Interviewer: This site on Schizosaccharomyces pombe sulfiredoxin sets a greasy, proline-rich loop beside helices bearing both kinds of charge. How does an antibody Fv meet such mixed chemistry?

The target is: MTSIHTGSNNNIVELDMSELIRPIPPVLDMNKVNSMMETMTGKTPPASCGLTSEDLEAGELPPVDVLTFKKSGKPYYFAFGGCHRLRAHDEAGRKKVRCKLVNCSPNTLRLYLGASANKFLDSD

The starting Fv is: VH: QVQLVQSGAEVKKPGASVKVSCKASGYTFTRYLIHWVRQAPGQGLEWMGYIYAIILLTKYNEKFRGKATMTSDTSASTAYMELSSLRSDDTAVYYCARSRQFKLTMDYWGQGTTVTVSS VL: DIVMTQSPSTLSASVGDRVTITCKASQDIYSQLAWYQQKPGKAPKLLISDASRLQSGVPSRFSGSGSGTEFTLTISSLQPDDFATYFCQQLYGEPFTFGQGTKLEIK

Backbone model:
């Protein structure tokens, strides 16, 4: 019997990379990106790469936190974190990425986007 | 076959406005950022800002806030930049260029639009 | 603003020479640096992303290196087509500033 106590995975889905919106420029350590790509493709990263042991030991990368926001019945998927994982997926040509979905409010979007959010929030 | 085609050269008097267009083809317009870059005669490149059409997000270099207004028409796959209250030091070539949201390097550029402001 | 300083401003070289152009950032930008080539009357062309990743279709005689605050563009054996102006750009923080350019001229 599958345990409902896997609740940490209740809101994990696979999304198309093309559905994600990342409006914040990434700050990247390319050694981390390269190591994540090697993990995703089955290659072992070099011992000298300096990546965190959590990333190296995953076998498959942890899901990216994604804020969901519905506007006029359409869902929007905002990725404000996860820049290294998202770049690794993009560089690896992956079409799908594991995401942990969290609903967000208009005020949460304003917190992340500032005044720039208002045009999006006020449009149809 | 990604292509960005900009509107033609403009000659304007001080105080006028100009709106430069950048028509995209060969890719899904709303999925990429469109940047605007200025190059005054004999000078280097200046980043002016970008538009991310899918969420109507604009980011401006503060130097150009109030001077430049960036918009888009998703149905025409076209980005626009309007320059207001033109002065002679606004004379430049204005480029549009695209980037991915996950990688901000500008991989395809328009041919440039020369804007000349003279009295 | 992050200031990008290129050196030299002008470089004279001959076909077949190894050429190095340097770009220095006023703060740590990690590997968030691009190199562009621009010929007179033309739009810039992307050569290098992420300090060292060669863009598809760019000849392998071009290479980039560096991280942190100092970066180099190297052309291993200069060809006639390589005489142009070269710009670096940081992509770490807005505004995404360019270096002032390096004009590479035939000797």

Designer: It has to cover nonpolar surface without burying polar groups unpartnered. The structures and every shift in binding here are computed predictions, unconfirmed by measurement. H: and L: mark the binder's heavy and light chains, and residues without a prefix are the target's. Numbering runs sequentially along each chain, following no antibody scheme. Each mutant is made from, and compared with, the best design so far, the baseline.

Interviewer: Does H:Thr58→Gln improve predicted binding?

Designer: No, predicted binding stays about the same, so the baseline stands. In CDR-H2, threonine only grazes Ser116 and Lys119, while glutamine hydrogen-bonds to Lys119. Contacts appear elsewhere too, but bonds to the backbone of Arg22 and Pro26 disappear, perhaps cancelling the gains.

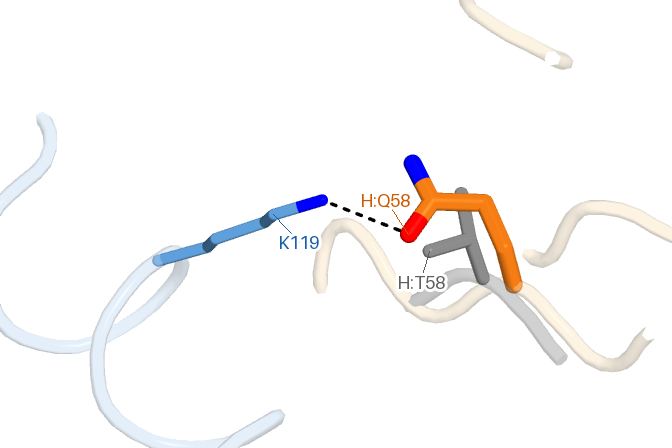
H:Thr58→Gln beside Lys119, with the old side chain gray, the new one orange and the target blue. Only one of the repeated predictions is pictured each time, with dashes for its possible hydrogen bonds; the text counts only contacts that most of the models share.

Interviewer: Do H:Tyr52→Phe and L:Gln32→Asn compromise recognition?

Designer: No, modelled recognition improves, and both enter the baseline. Phenylalanine rests against Ile21 as tyrosine does, so that contact needs no hydroxyl. In CDR-L1, the shorter amide moves its backbone hydrogen bond from Pro26 to Leu28, and H:Tyr50 also meets Pro25. Either swap could be responsible.

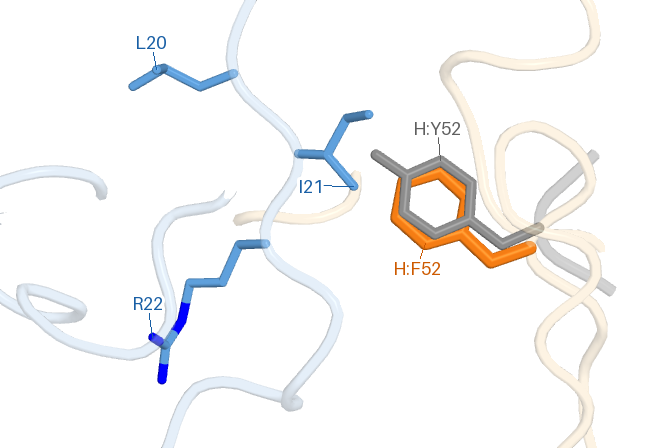
H:Tyr52→Phe with Leu20, Ile21 and Arg22.

Interviewer: With H:Arg100→Ser and L:Tyr92→Glu, is the binder less sticky?

Designer: Yes, it is predicted to be far less sticky. In the baseline, the CDR-H3 arginine forms salt bridges with Asp90 and Glu91, and the CDR-L3 tyrosine covers Val27. The mutant cannot be placed reliably, so I can only infer a cost from removing a paired charge, putting an acid beside valine, or both.

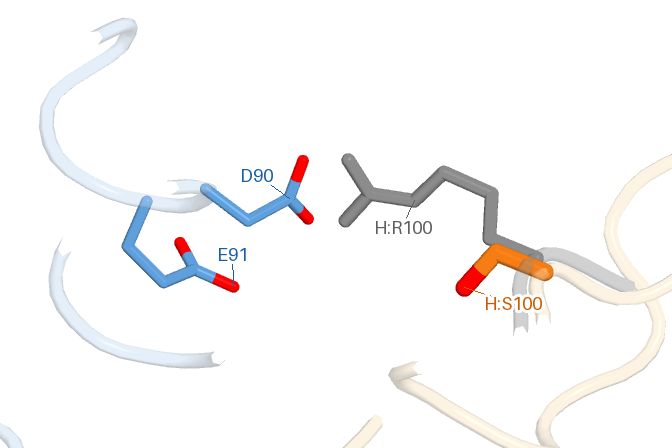
H:Arg100→Ser with Asp90 and Glu91.

Interviewer: Would a mutant with H:Phe102→Ile and L:Asn32→Phe outcompete the baseline?

Designer: No, it is expected to lose badly, and its binding mode is uncertain. H:Phe102 normally nestles among Met17, Arg22, Leu86 and Asp90, a space that branched isoleucine may fill poorly. The new light-chain ring also cannot make asparagine's hydrogen bond to Leu28.

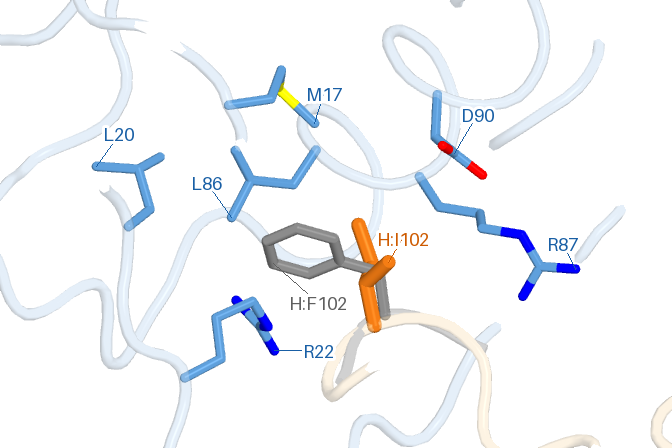
H:Phe102→Ile among Met17, Arg22, Leu86 and Asp90.

Interviewer: Is H:Arg100→Leu with H:Phe102→Tyr harmful or helpful?

Designer: Harmful, by prediction. Leucine gives up both salt bridges and finds no lasting partner. Tyrosine keeps Arg22 and Asp90 but loses Met17 and Leu86, possibly because its hydroxyl is unwelcome among nonpolar side chains. The two costs cannot be separated.

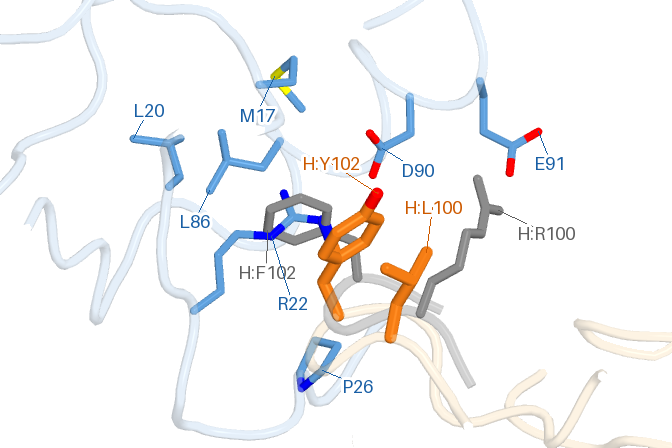
H:Arg100→Leu and H:Phe102→Tyr with Met17, Arg22, Leu86, Asp90 and Glu91.

Interviewer: Should I expect H:Gln101→Lys to leave binding intact, or change it?

Designer: Expect a large change for the worse. This CDR-H3 glutamine lies against Ile21 and hydrogen-bonds to the backbone of Leu20 and Arg22. An amide both donates and accepts hydrogen bonds, whereas lysine only donates and brings a charge. That may be why no convincing complex emerges.

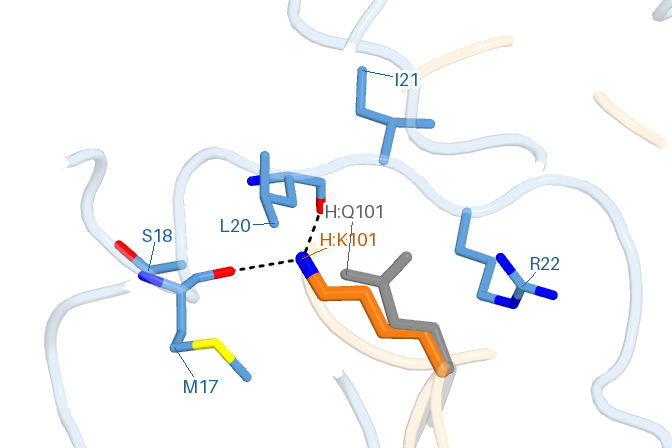
H:Gln101→Lys with Leu20, Ile21 and Arg22.

Interviewer: Do H:Phe52→Lys and H:Ile55→Val make it bind better?

Designer: No, computed binding is far worse, with no dependable placement. Both original CDR-H2 residues touch Ile21, and the isoleucine also reaches Pro23, Phe78 and Phe120. Adding a charge while shortening a nonpolar side chain plausibly spoils this hydrophobic patch.

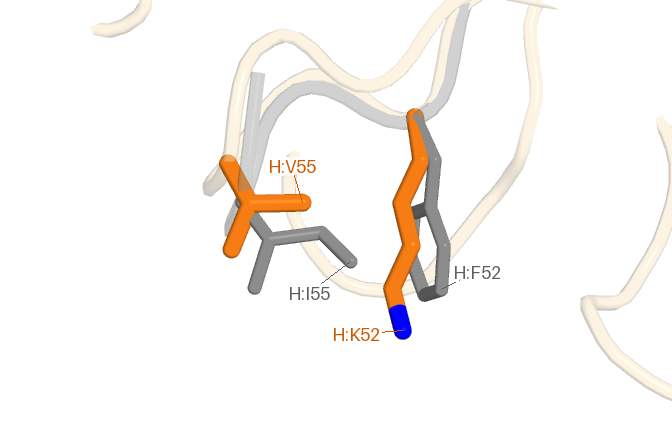
H:Phe52→Lys and H:Ile55→Val, with the old binder laid onto the new pose and no target residue near enough to draw.

Interviewer: Does recognition suffer with H:Lys103→Thr and L:Tyr30→Ile?

Designer: No, it is predicted to improve, and both swaps are kept. Lysine pairs with Glu91 but sits near the positive Arg87. Threonine stays against Arg87 without that repulsion, which may outweigh the lost salt bridge. Isoleucine touches Asp29 just as tyrosine does, and its share of the gain is unknown.

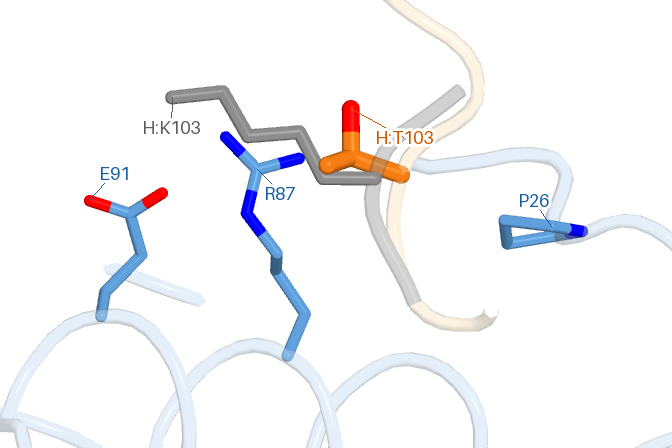
H:Lys103→Thr with Pro26, Arg87 and Glu91.

Interviewer: Do H:Tyr50→Leu and L:Ile30→Trp reduce stickiness?

Designer: Yes, sharply, in the model. Tyrosine's faint contact with Pro23 and Pro25 disappears, tryptophan keeps the Asp29 contact, and L:Arg53 loses its salt bridge to Glu91. Since new packing appears elsewhere, the contacts don't fully explain so large a drop.

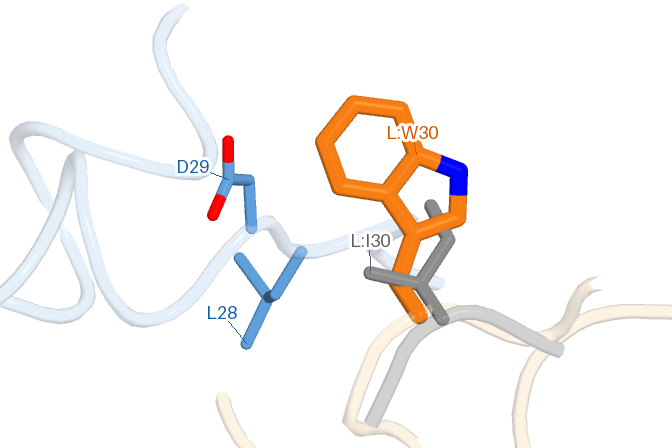
L:Ile30→Trp with Leu28 and Asp29.

Interviewer: Would H:Arg100→Asn with L:Tyr92→Met beat the baseline to the target?

Designer: Plausibly not; they are modelled as evenly matched, so the baseline stays. Asparagine replaces the salt bridges with a hydrogen bond to Asp90, and methionine takes over against Val27. This suggests that a neutral polar partner can serve Asp90, and that Val27 needs no aromatic cover.

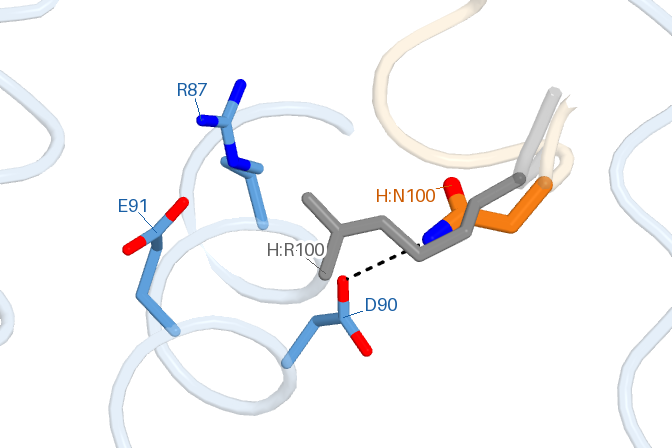
H:Arg100→Asn with Arg87, Asp90 and Glu91.

Interviewer: Do H:Leu56→Gly and H:Gln101→Glu help the complex or harm it?

Designer: They are predicted to harm it severely, leaving no trustworthy arrangement. Glycine removes the side chain lying along Lys119. Glutamate keeps glutamine's shape but cannot donate a hydrogen bond to the target's backbone. That fits a need for the amide, although the glycine may contribute.

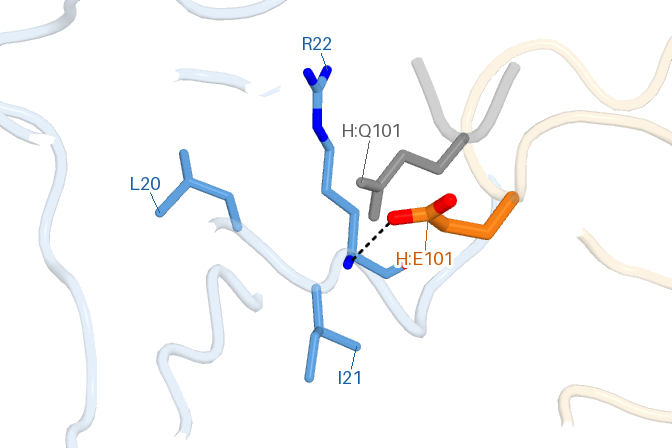
H:Gln101→Glu with Leu20, Ile21 and Arg22.

Interviewer: Does H:Leu33→Phe leave binding as it is, or shift it?

Designer: It shifts predicted binding for the better and joins the baseline. Leucine in CDR-H1 makes no consistent contact, whereas the larger ring reaches Pro23. Aromatic faces sit well against proline, which probably explains the gain, even though H:Thr103 loses its packing against Arg87.

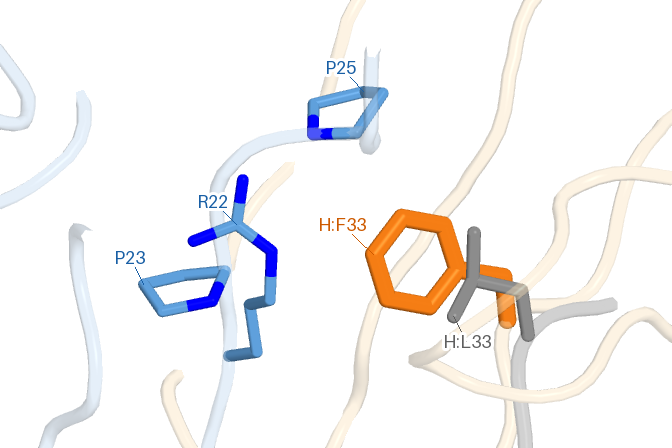
H:Leu33→Phe with Arg22, Pro23 and Pro25.

Interviewer: Does binding go up with H:Phe33→Ala and H:Phe102→Glu?

Designer: No, computed binding falls steeply, and the mutant's position is unresolved. Alanine is presumably too short to reach Pro23, while glutamate brings a charge where a ring meets Met17, Leu86 and the acidic Asp90. Either could be costly.

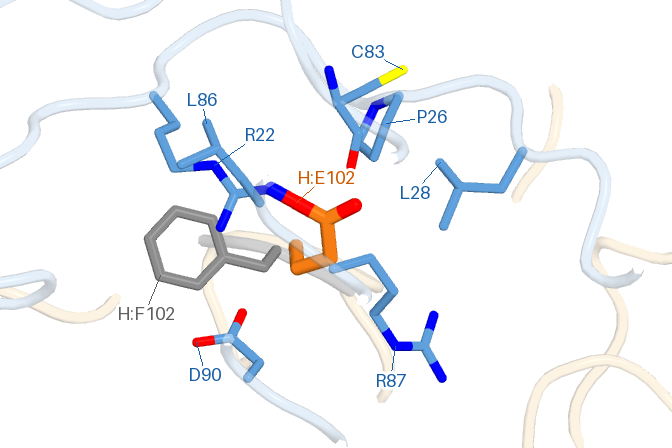
H:Phe102→Glu with Arg22, Leu86, Arg87 and Asp90.

Interviewer: Does L:Ser31→Leu compromise recognition?

Designer: Yes, predicted recognition is badly compromised. This CDR-L1 serine hydrogen-bonds to the backbone of Met30, and leucine can only lean against that residue. Across the interface, H:Arg31 also loses backbone bonds to Ser18 and Glu19. Nonpolar bulk seems a poor exchange for a small, well-placed hydroxyl.

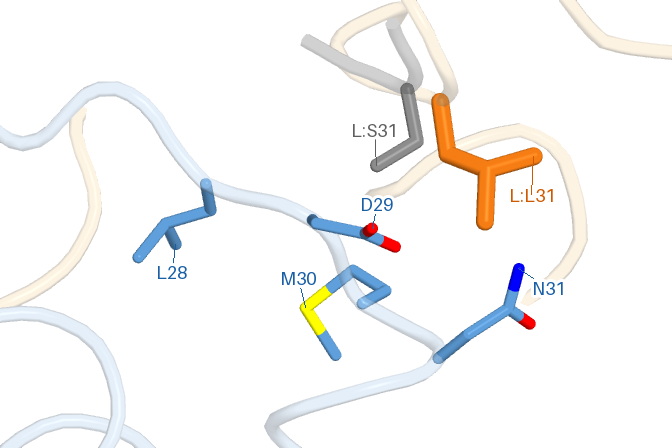
L:Ser31→Leu with the target's Leu28, Asp29, Met30 and Asn31.

Interviewer: Is the H:Ile54→Leu mutant any less sticky?

Designer: Yes, less sticky as modelled. Both isomers touch Ile21, but H:Phe52 loses Pro23 and H:Arg31 loses its bond to Glu19, while other contacts form. The different branching may nudge CDR-H2, though the contacts give no clear cause.

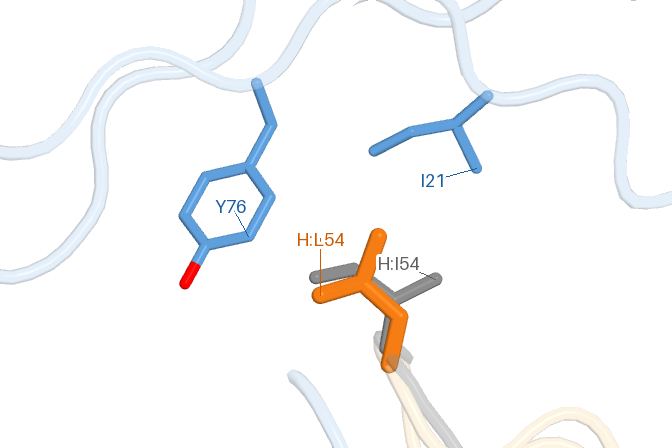
H:Ile54→Leu with Ile21 and Tyr76.

Interviewer: Would H:Thr105→Ser outcompete the baseline?

Designer: Plausibly yes, by a slight predicted margin, so it is carried forward. Neither residue holds a contact with the target. Elsewhere, L:Asn32 gains packing against Val27, and H:Arg100 no longer crowds the like-charged Arg87. Any benefit is probably indirect, through how CDR-H3 settles.

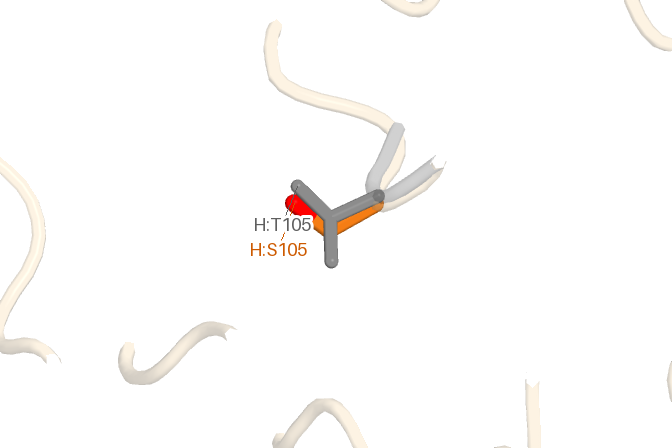
H:Thr105→Ser, with no target residue close enough to draw.

Interviewer: Are L:Ser31→Tyr and L:Asn32→Gln helpful or harmful?

Designer: Harmful, in the prediction. Tyrosine lies against Asp29 and Met30 and hydrogen-bonds to the target's Asn31, but forfeits serine's backbone bonds to Leu28 and Met30. Glutamine bonds to the backbone of both Pro26 and Leu28. Meanwhile, H:Phe33 and H:Tyr50 lose their proline contacts, so the larger pair may gain locally at the expense of the overall fit.

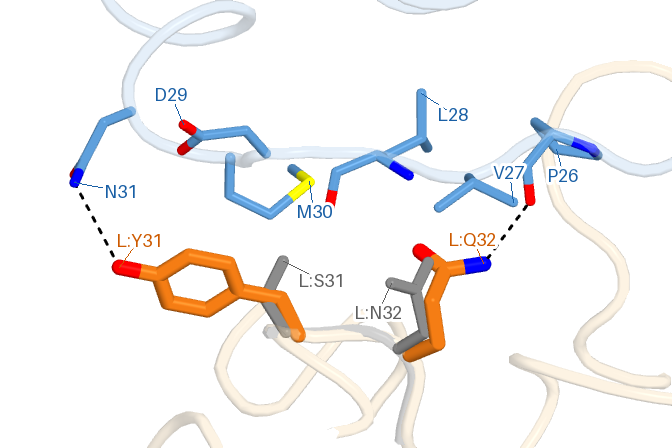
L:Ser31→Tyr and L:Asn32→Gln along the target from Pro26 to Asn31.

Interviewer: Should I expect L:Asn32→Val to preserve binding, or alter it?

Designer: Expect it to alter binding for the worse. Valine keeps the Val27 contact but loses both the packing and the backbone bond at Leu28. Neighbouring L:Ser31 also loses its bond to Met30, suggesting that the short amide helps align CDR-L1 with the target.

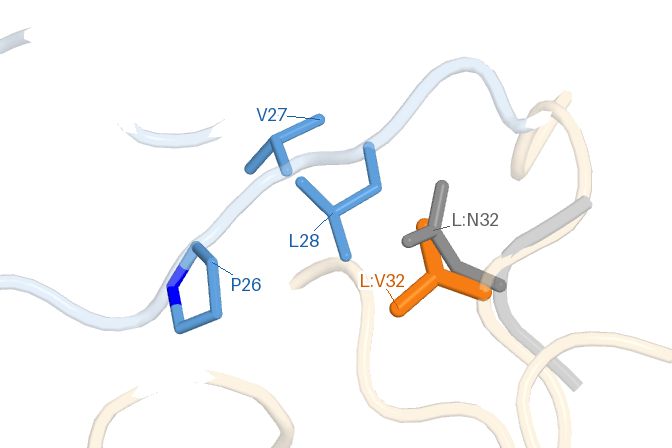
L:Asn32→Val with Pro26, Val27 and Leu28.

Interviewer: Which design comes out best overall?

Designer: The one carrying H:Leu33→Phe, H:Tyr52→Phe, H:Lys103→Thr, H:Thr105→Ser, L:Tyr30→Ile and L:Gln32→Asn. It is predicted to bind far better than the starting Fv, with a confidently modelled interface.

Its sequence is: VH: QVQLVQSGAEVKKPGASVKVSCKASGYTFTRYFIHWVRQAPGQGLEWMGYIFAIILLTKYNEKFRGKATMTSDTSASTAYMELSSLRSDDTAVYYCARSRQFTLSMDYWGQGTTVTVSS VL: DIVMTQSPSTLSASVGDRVTITCKASQDIISNLAWYQQKPGKAPKLLISDASRLQSGVPSRFSGSGSGTEFTLTISSLQPDDFATYFCQQLYGEPFTFGQGTKLEIK

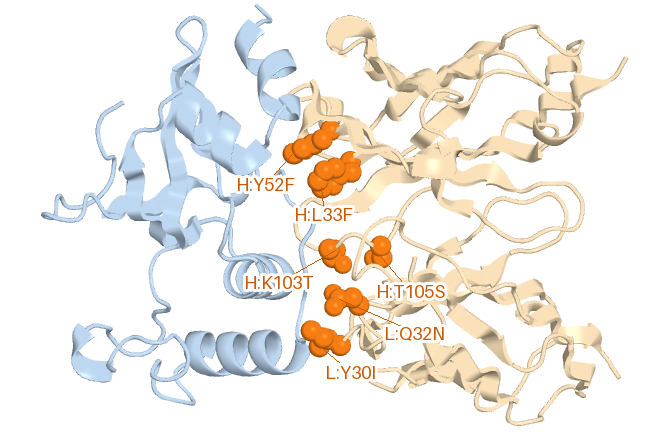
The whole final complex, with the target pale blue, the binder pale orange and the side chains that differ from the start as orange spheres.

Interviewer: So what does this target want from a binder?

Designer: The predictions favor nonpolar cover for Ile21, Pro23 and Pro25, with rings at H:Phe33, H:Tyr50 and H:Phe52 and branched side chains at H:Ile54 and H:Ile55. They also favor a plain aromatic ring, H:Phe102, against Met17 and Leu86.

The target's exposed backbone appears best served by neutral hydrogen-bonding groups: H:Gln101 for Leu20 and Arg22, and the compact L:Ser31 and L:Asn32 along Leu28 to Met30. At the charged helix, the favored design pairs H:Arg100 with Asp90, L:Asp50 with Arg87 and L:Arg53 with Glu91, and puts neutral H:Thr103 beside Arg87. Asparagine for H:Arg100 and methionine for L:Tyr92 look tolerable together.

The predictions argue against charges in the hydrophobic patches or in place of H:Gln101, against bulk at L:Ser31, and against trading a backbone hydrogen bond for nonpolar contact. Where that advice rests on paired swaps, as it does for the hydrophobic patches, it is less certain.